Designing a nanobody against a plasmid maintenance system killer protein

The target is the plasmid maintenance system killer protein from endosymbiont GvMRE of Glomus versiforme.

Target sequence: MTAKKLFKDKDTEKVWNRIFVKKWSPSLQKKAWEEMTTLFAFAANLNQLKTIFGTDLEKLKGRRQGQHSIRVNDQFRLCFIWETGKVYQVELVDYHKERK

Starting nanobody, numbered sequentially along the chain: QVQLVETGGGLVQTGGSLRLSCKASGRIDDIVLTGWFRQAPGKERDFVAKISHSSGSTTYADSVKGRFTISRDNASNMVYLLMNNLKPEDTAVYYCAAPRPGEQRQPPQLAPVYWGQGTQVTVSS

Backbone model:
């Protein structure tokens, strides 16, 4: 049903591969890369992810039903699908622009 | 390859303190975080704390907040876990862990986490 791509978009994939993305600040990209590193390292166990990220991890509703997010800073989140110990469709999202 | 070695475990009375050390060696240039985990007999390996190598940002499990402090010394490649006010439920083998450096484009779900061999912490009542 859902495509099993790891990254939703090329820009998020560039951040993971340490390729600079001009539209995002260097500090945002560094923080997002660190959060992705943590997410991928411990993705097998959702309860452990909840413990590691605490309130920064939440299950999303509405338009993003079926996804989770990890807060990167006040404006940006990493959104992703978690299924059976695996992570898909990772996307760095400007959450202020996604008001709904 | 990366090797992690934990030291500093031991036997301590309730209310006591210990400091664990994690030394990383090998190809450590791209290690961006270090975590501590613990495993009590018959239980799963549980998260304790992590520290970002670049920002110094720390995260703790609720069960250890206010009692444990994770820190890092860049010069020595050491990560420490200072454990204060120890309780019998803190008894476990403590492991340090570092995610594999992302030098190559691999699916992250297949990339290993490097684990140390562990150090025993025993808290007597």
């Amino acid at each position: 049903m859902t495509a099993k791509k790891l990254f939703k978009d090329k820009d998020t994939e560039k951040v993971w591969n340490r390729i600079f993305v001009k539209k995002w600040s260097p500090s945002l990209q560094k923080k997002a890369w660190e959060e992705m590193t943590t997410l991928f390292a411990f993705a097998a166990n959702l309860n452990q992810l909840k413990t590691i990220f605490g309130t920064d991890l939440e299950k999303l509703k509405g338009r993003r039903q079926g996804q989770h997010s990890i807060r990167v800073n006040d404006q940006f989140r990493l959104c992703f699908i978690w299924e059976t110990g695996k992570v898909y469709q990772v996307e760095l999202v400007d959450y202020h622009k996604e008001r709904k | 390859q990366v090797q992690l070695v934990e030291t500093g475990g031991g036997l301590v009375q309730t209310g006591g303190s210990l400091r664990l050390s994690c030394k990383a060696s090998g190809r450590i240039d791209d290690i961006v975080l270090t975590g501590w985990f613990r495993q009590a007999p018959g239980k799963e390996r549980d998260f304790v704390a992590k520290i970002s190598h670049s920002s110094g940002s720390t995260t703790y499990a609720d069960s250890v907040k206010g009692r444990f402090t994770i820190s890092r010394d860049n010069a020595s490649n050491m990560v420490y876990l200072l454990m204060n006010n120890l309780k019998p439920e803190d008894t476990a083998v403590y492991y340090c862990a570092a995610p594999r450096p992302g030098e190559q484009r691999q699916p992250p779900q297949l990339a290993p986490v490097y684990w140390g061999q562990g150090t025993q912490v025993t808290v007597s009542s």

Every structure and every effect on binding described here comes from a computed prediction of the interface, and none is measured.

Problem: What do R105S and L110N, both in the binder's CDR3, do to the starting design?

Solution: Predicted binding is essentially unchanged. Arg105 only grazes the target's Asn17, whereas serine hydrogen bonds to target Glu13 and makes a backbone hydrogen bond with Asn17. Position 110 has no lasting contact as either residue. The new bonds bring no net gain, and the starting design remains the current lead.

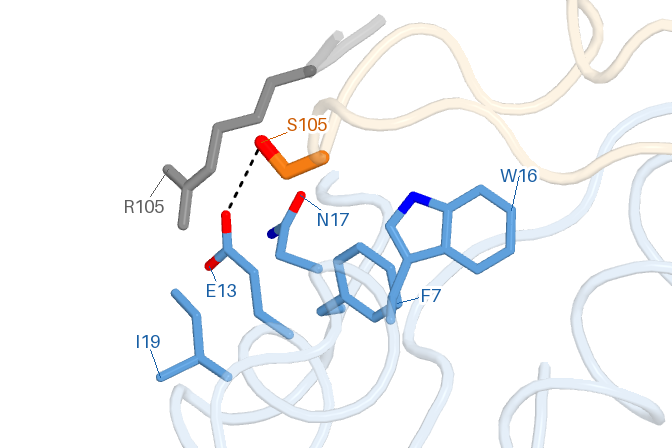
R105S is shown near target Glu13 and Asn17, with the old side chain in gray, the new one in orange and target residues in blue. These views use one predicted model apiece and draw its polar contacts as dashes; the discussion ignores those that don't recur across predictions.

Problem: How does a variant fare with D30Y in CDR1, K50S in CDR2 and P108N in CDR3?

Solution: It ranks far lower and is dropped. In the current lead, Asp30 brushes the target's Trp33, Lys50 rests on target Ile52, and Pro108 sits against target Leu6, Trp16 and Phe40. The variant cannot be placed reliably on the target, so its contacts are unknown. Trading nonpolar contact for small polar side chains may be costly, but no single mutation can be blamed.

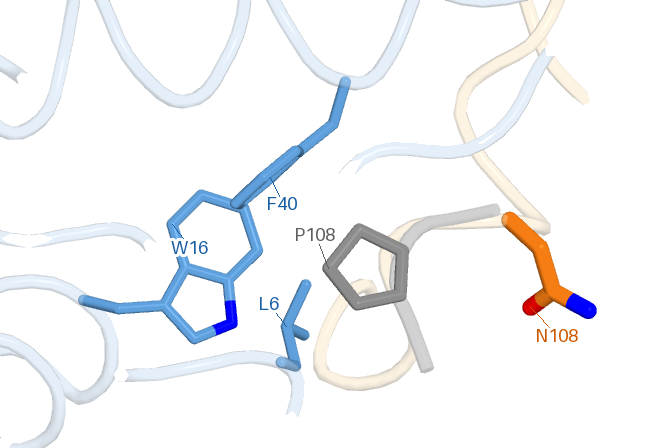
P108N is shown with target Leu6, Trp16 and Phe40.

Problem: What happens when A111V enlarges a small side chain in CDR3?

Solution: Predicted affinity is higher, and this variant becomes the current lead. Ala111 has no stable contact, but valine reaches the target's Trp16, Phe40 and Ala41. The binder's framework Phe37 also gains contact with target Ile52. Valine's extra methyl groups probably cover a hydrophobic patch that alanine is too short to reach.

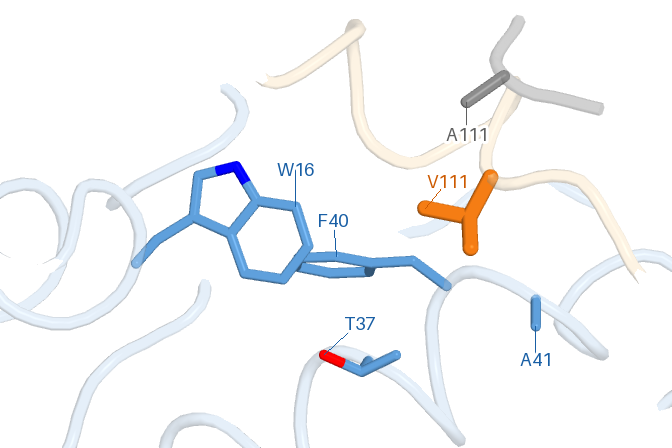
A111V is shown with target Trp16, Thr37, Phe40 and Ala41.

Problem: What does V111L, one carbon larger again, do at the same position?

Solution: The variant ranks level with the current lead. Leucine keeps valine's partners, adds target Thr37 and forms a backbone hydrogen bond with target Phe40. The binder's Leu110 picks up target Ala44, while its Pro108 loses Phe40. These changes may offset one another, and valine stays.

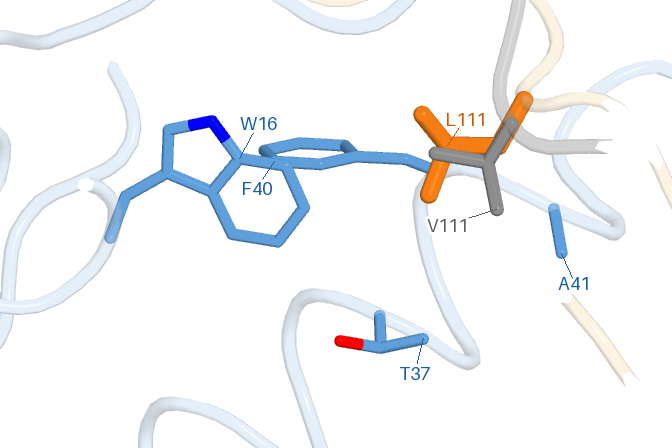
V111L is shown with target Trp16, Thr37, Phe40 and Ala41.

Problem: Does S57T, in CDR2, change the prediction?

Solution: Predicted binding stays about the same. Ser57 only skims the target's Lys31, and threonine finds no regular partner. In this pose the position seems peripheral, and serine is kept.

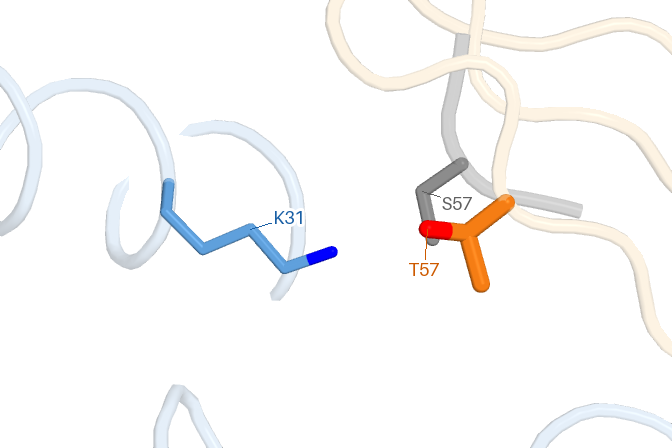
S57T is shown with target Lys31.

Problem: What follows from placing two polar residues in CDR3, through P101D and V111T?

Solution: The variant scores below the current lead and is set aside. Pro101 lies against the target's Trp33 and Thr37, while aspartate keeps Trp33, loses Thr37 and forms a salt bridge with target Arg18. Thr111 loses target Trp16 and only grazes Phe40 and Ala41. Threonine resembles valine in shape, but its hydroxyl is costly to bury. Lost hydrophobic contact plausibly outweighs the salt bridge, although the two effects cannot be separated.

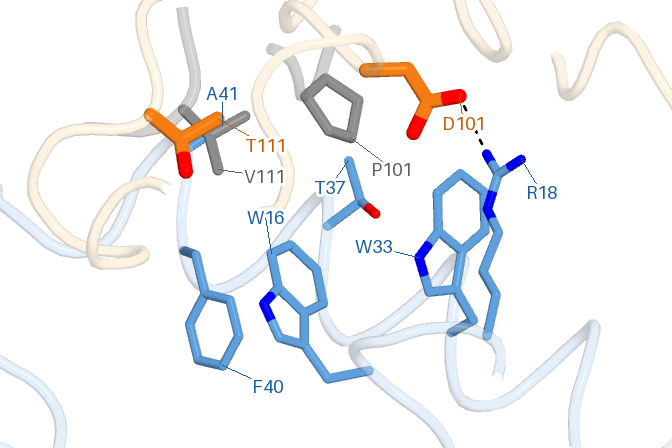
V111T and P101D are shown with target Trp16, Arg18, Trp33, Thr37, Phe40 and Ala41.

Problem: What is the effect of S52F, which swaps a hydroxyl for an aromatic ring in CDR2?

Solution: Predicted binding is improved, making this the current lead. Ser52 hydrogen bonds to the target's Glu34, whereas phenylalanine lies across Trp33, Glu34 and Thr37 on a target helix. The binder shifts, with Ser55 and Ser57 taking over from Ser54 in bonding to Glu34. Its Lys50 moves from target Ile52 to Thr38, and its Pro99 loses target Phe42. The likely benefit is that the ring covers more surface while neighboring serines still satisfy the glutamate.

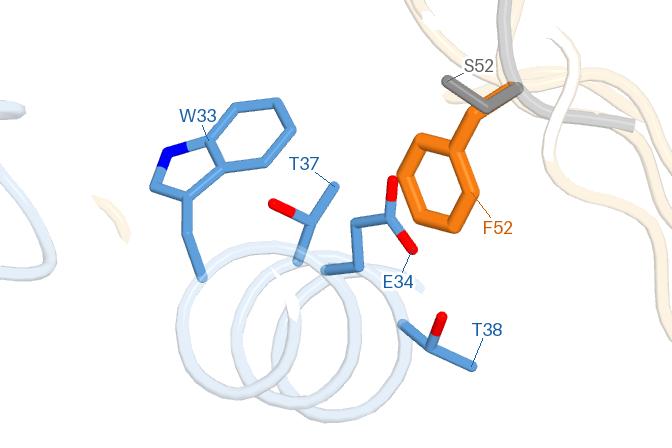
S52F is shown with target Trp33, Glu34, Thr37 and Thr38, the old binder laid onto the new pose.

Problem: How does trimming a CDR3 side chain with Q104A affect the design?

Solution: Predicted affinity holds steady. Gln104 has no persistent contact, and alanine only brushes the target's Trp16. The binder's framework Trp115 loses target Gln48 without evident cost. The glutamine appears to contribute little, and the current lead stands.

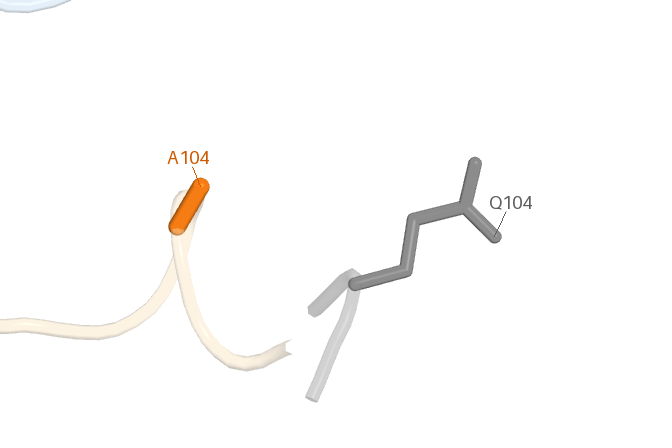
Q104A is shown with the old binder laid onto the new pose and no target residue close enough to draw.

Problem: What about V113I, near the end of CDR3?

Solution: It scores alongside the current lead and is not adopted. Both side chains rest on the target's Ala41 and Phe42, so the extra carbon finds no new partner. In the binder's framework, Arg45 gains a backbone hydrogen bond to target Gln48 as Trp115 loses that residue. Either branched hydrophobic residue seems adequate.

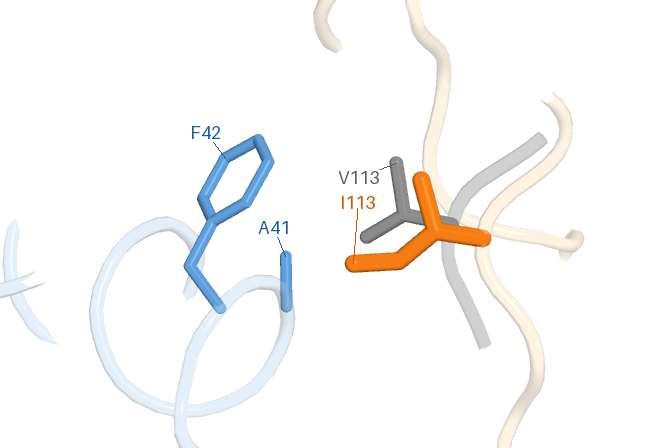
V113I is shown with target Ala41 and Phe42.

Problem: Where does a variant with S55H, in CDR2, rank?

Solution: It ranks about the same, so serine stays. Histidine preserves the hydrogen bond to the target's Glu34 and also leans on target Lys30, while the binder's Pro99 regains target Phe42. There is room for a larger polar residue, but the added contact brings no clear advantage.

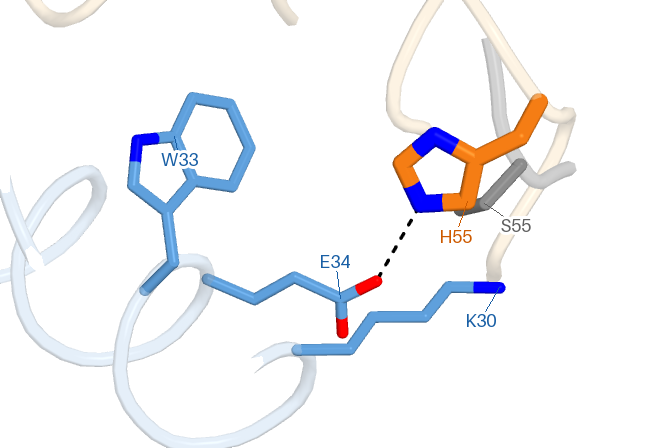
S55H is shown with target Lys30, Trp33 and Glu34.

Problem: What results from combining K50L and F52I in CDR2 with V113I in CDR3?

Solution: Predicted affinity is much lower, and the variant is discarded. Ile52 of the binder holds none of phenylalanine's contacts with target Trp33, Glu34 and Thr37. Leu50 touches target Ile52 in place of Thr38, while Ile113 keeps target Ala41 and Phe42. The pose shifts, bringing the binder's Asp30 and Val32 against the target, but its Phe37 and Phe47 lose target Ile52 and its Ser55 loses Glu34. Since V113I alone is neutral, suspicion falls on the CDR2 pair. Being hydrophobic is apparently not enough without the right shape.

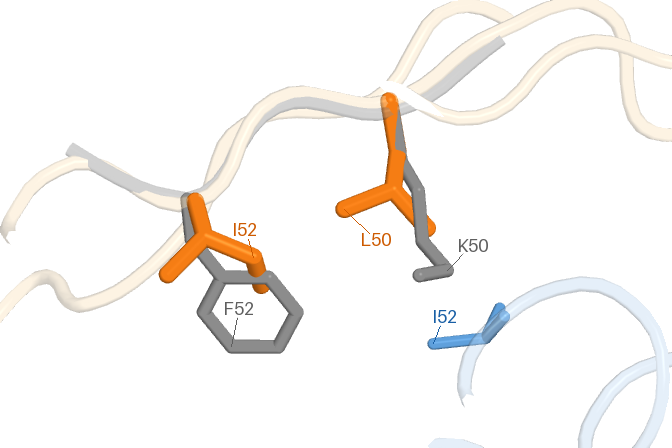
F52I and K50L are shown with target Ile52, the old binder laid onto the new pose.

Problem: How do Q109L and V111Y, both in CDR3, compare with the current lead?

Solution: The variant scores above it and takes its place. Gln109 hydrogen bonds to the backbone of target Val87, whereas leucine lies against target Leu6, which the binder's Pro108 releases. Val111 by now only grazes target Ala41, and tyrosine makes fuller contact there. Added nonpolar contact may more than repay the lost hydrogen bond, but the credit belongs to the pair.

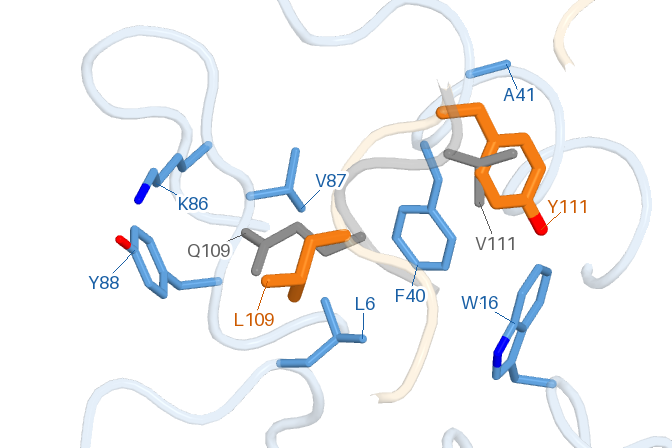
Q109L and V111Y are shown with target Leu6, Trp16, Phe40, Ala41, Lys86, Val87 and Tyr88.

Problem: What does a negative charge in CDR2, introduced by S55E, do?

Solution: Predicted binding is about unchanged, and the mutation is left behind. Glutamate gives up serine's hydrogen bond to the target's Glu34 and rests against target Lys30, while the binder's Pro107 gains target Lys4. That particular hydrogen bond seems dispensable or easily compensated.

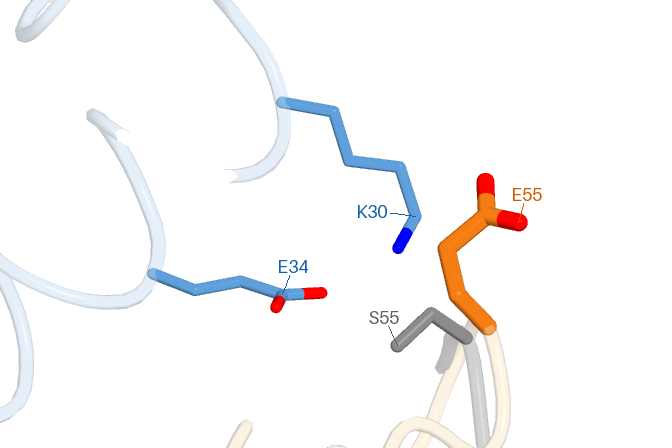
S55E is shown with target Lys30 and Glu34.

Problem: What happens when F52S in CDR2 is paired with L109G in CDR3?

Solution: Predicted binding is sharply reduced, and the current lead is retained. Ser52 recovers its hydrogen bond to target Glu34 but loses the ring's contact with Trp33 and Thr37. Gly109 loses target Leu6 and only skims Phe40. As the pose shifts, the binder's Ser54 replaces Ser55 at Glu34 and its Pro101 meets Trp33, but its Lys50 leaves Thr38 and its Phe47 loses a backbone hydrogen bond to target Thr51. The result fits the earlier benefit of Phe52, though glycine may also loosen CDR3.

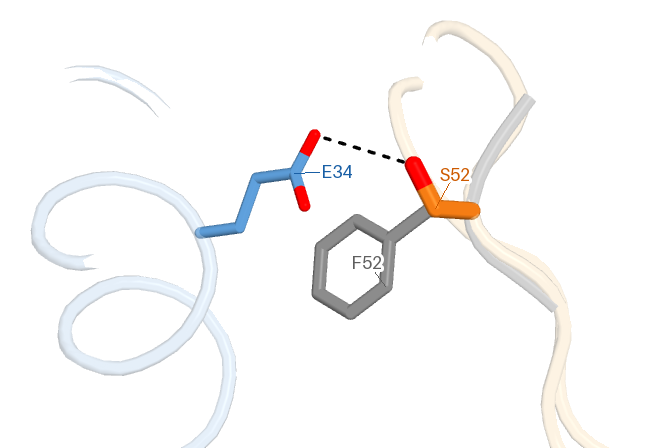
F52S is shown with target Glu34, the old binder laid onto the new pose.

Problem: What does K50S do on its own in CDR2?

Solution: The variant ranks lower, so lysine stays. Lys50 lies against the target's Thr38, and serine makes no lasting contact. The binder's Phe37 loses target Ile52, its Phe47 loses the bond to Thr51, and its Trp115 loses Gln48. New contacts from binder Arg45 to target Gln48 and binder Gln104 to target Trp16 do not compensate. Lysine's long chain probably spans a gap and helps seat the framework.

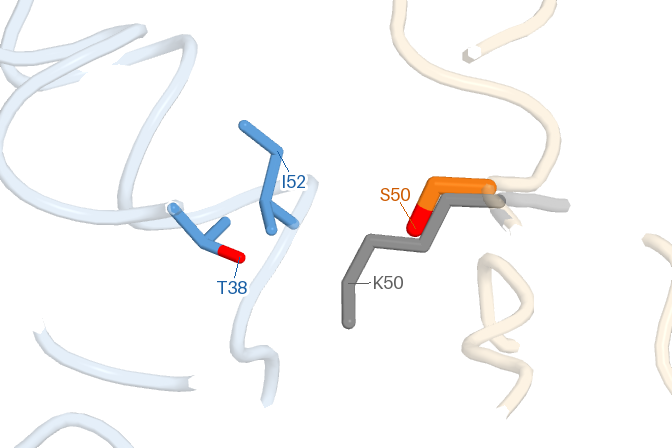
K50S is shown with target Thr38 and Ile52.

Problem: How does P107R, in CDR3, alter the ranking?

Solution: The variant ranks roughly even with the current lead and is not kept. Pro107 touches the target's Leu6, while arginine has no stable partner. The loss may be cheap because the binder's Leu109 also covers Leu6 in the current lead.

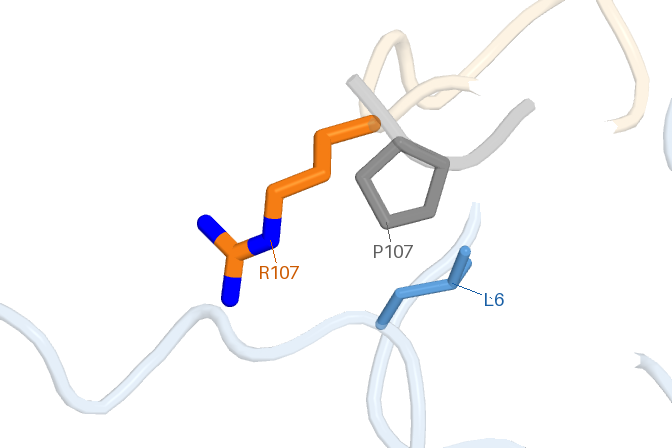
P107R is shown with target Leu6.

Problem: What do P99V, P101L and L109P do together in CDR3?

Solution: Predicted affinity is higher, and all three are carried forward. Val99 keeps proline's contact with target Ala41 and adds Phe42. Pro101 has no firm contact in this pose, but leucine reaches target Trp16 and Trp33. Pro109 gives up target Leu6 and only brushes Gly85. The binder's Val113 gains target Ala41 and its Trp115 moves from Gln48 to Phe42, while its Tyr111 loses Ala41 and its Phe47 loses the bond to Thr51. Better coverage of the target's aromatic residues is a plausible cause, though no mutation is isolated.

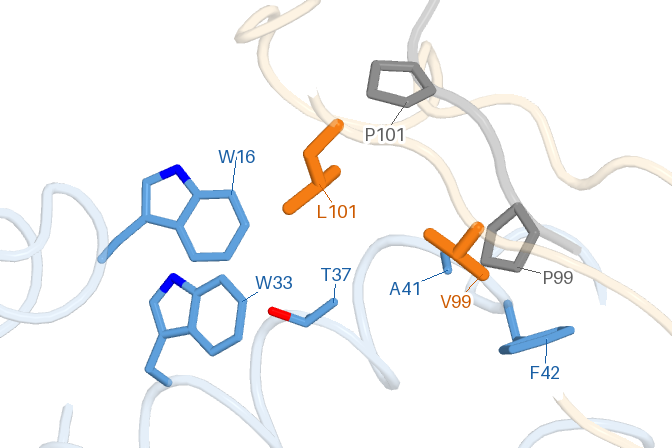
P99V and P101L are shown with target Trp16, Trp33, Thr37, Ala41 and Phe42.

This variant is the best overall. It ranks far above the starting design, has a confidently predicted interface, and carries S52F, P99V, P101L, Q109P and A111Y.

Final sequence: QVQLVETGGGLVQTGGSLRLSCKASGRIDDIVLTGWFRQAPGKERDFVAKIFHSSGSTTYADSVKGRFTISRDNASNMVYLLMNNLKPEDTAVYYCAAVRLGEQRQPPPLYPVYWGQGTQVTVSS

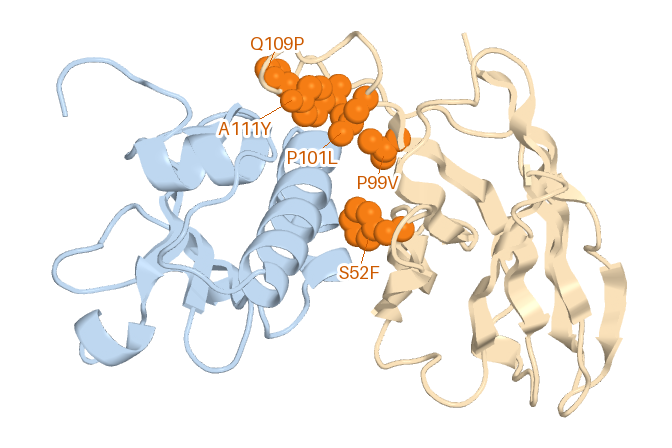
The final complex is shown with the target in pale blue, the binder in pale orange and the side chains that differ from the start as orange spheres.

Against this target, the predictions favor broad hydrophobic coverage of a largely helical face. In CDR2, they favor an aromatic ring at position 52, over target Trp33, Glu34 and Thr37, and the long Lys50 against target Thr38. Nearby, the binder's Ser55 and Ser57 hydrogen bond to target Glu34, though position 55 is tolerant.

In CDR3, position 111 favors a hydrophobic or aromatic residue larger than alanine, and the final Tyr111 joins Pro108 at target Phe40 while also touching Trp16. The best design sets Leu101 against target Trp16 and Trp33, and the branched Val99 and Val113 against target Ala41 and Phe42. Its framework Phe37, Phe47 and Trp115 extend the coverage across target Phe42, Gln48, Thr51 and Ile52.

The predictions disfavor serine at binder position 50, and combinations that remove the ring at 52 or put small polar residues at 101, 108 or 111. The substitutions tried at 104, 105, 107 and 110 make little difference, and a new hydrogen bond or salt bridge is not expected to make up for lost hydrophobic contact.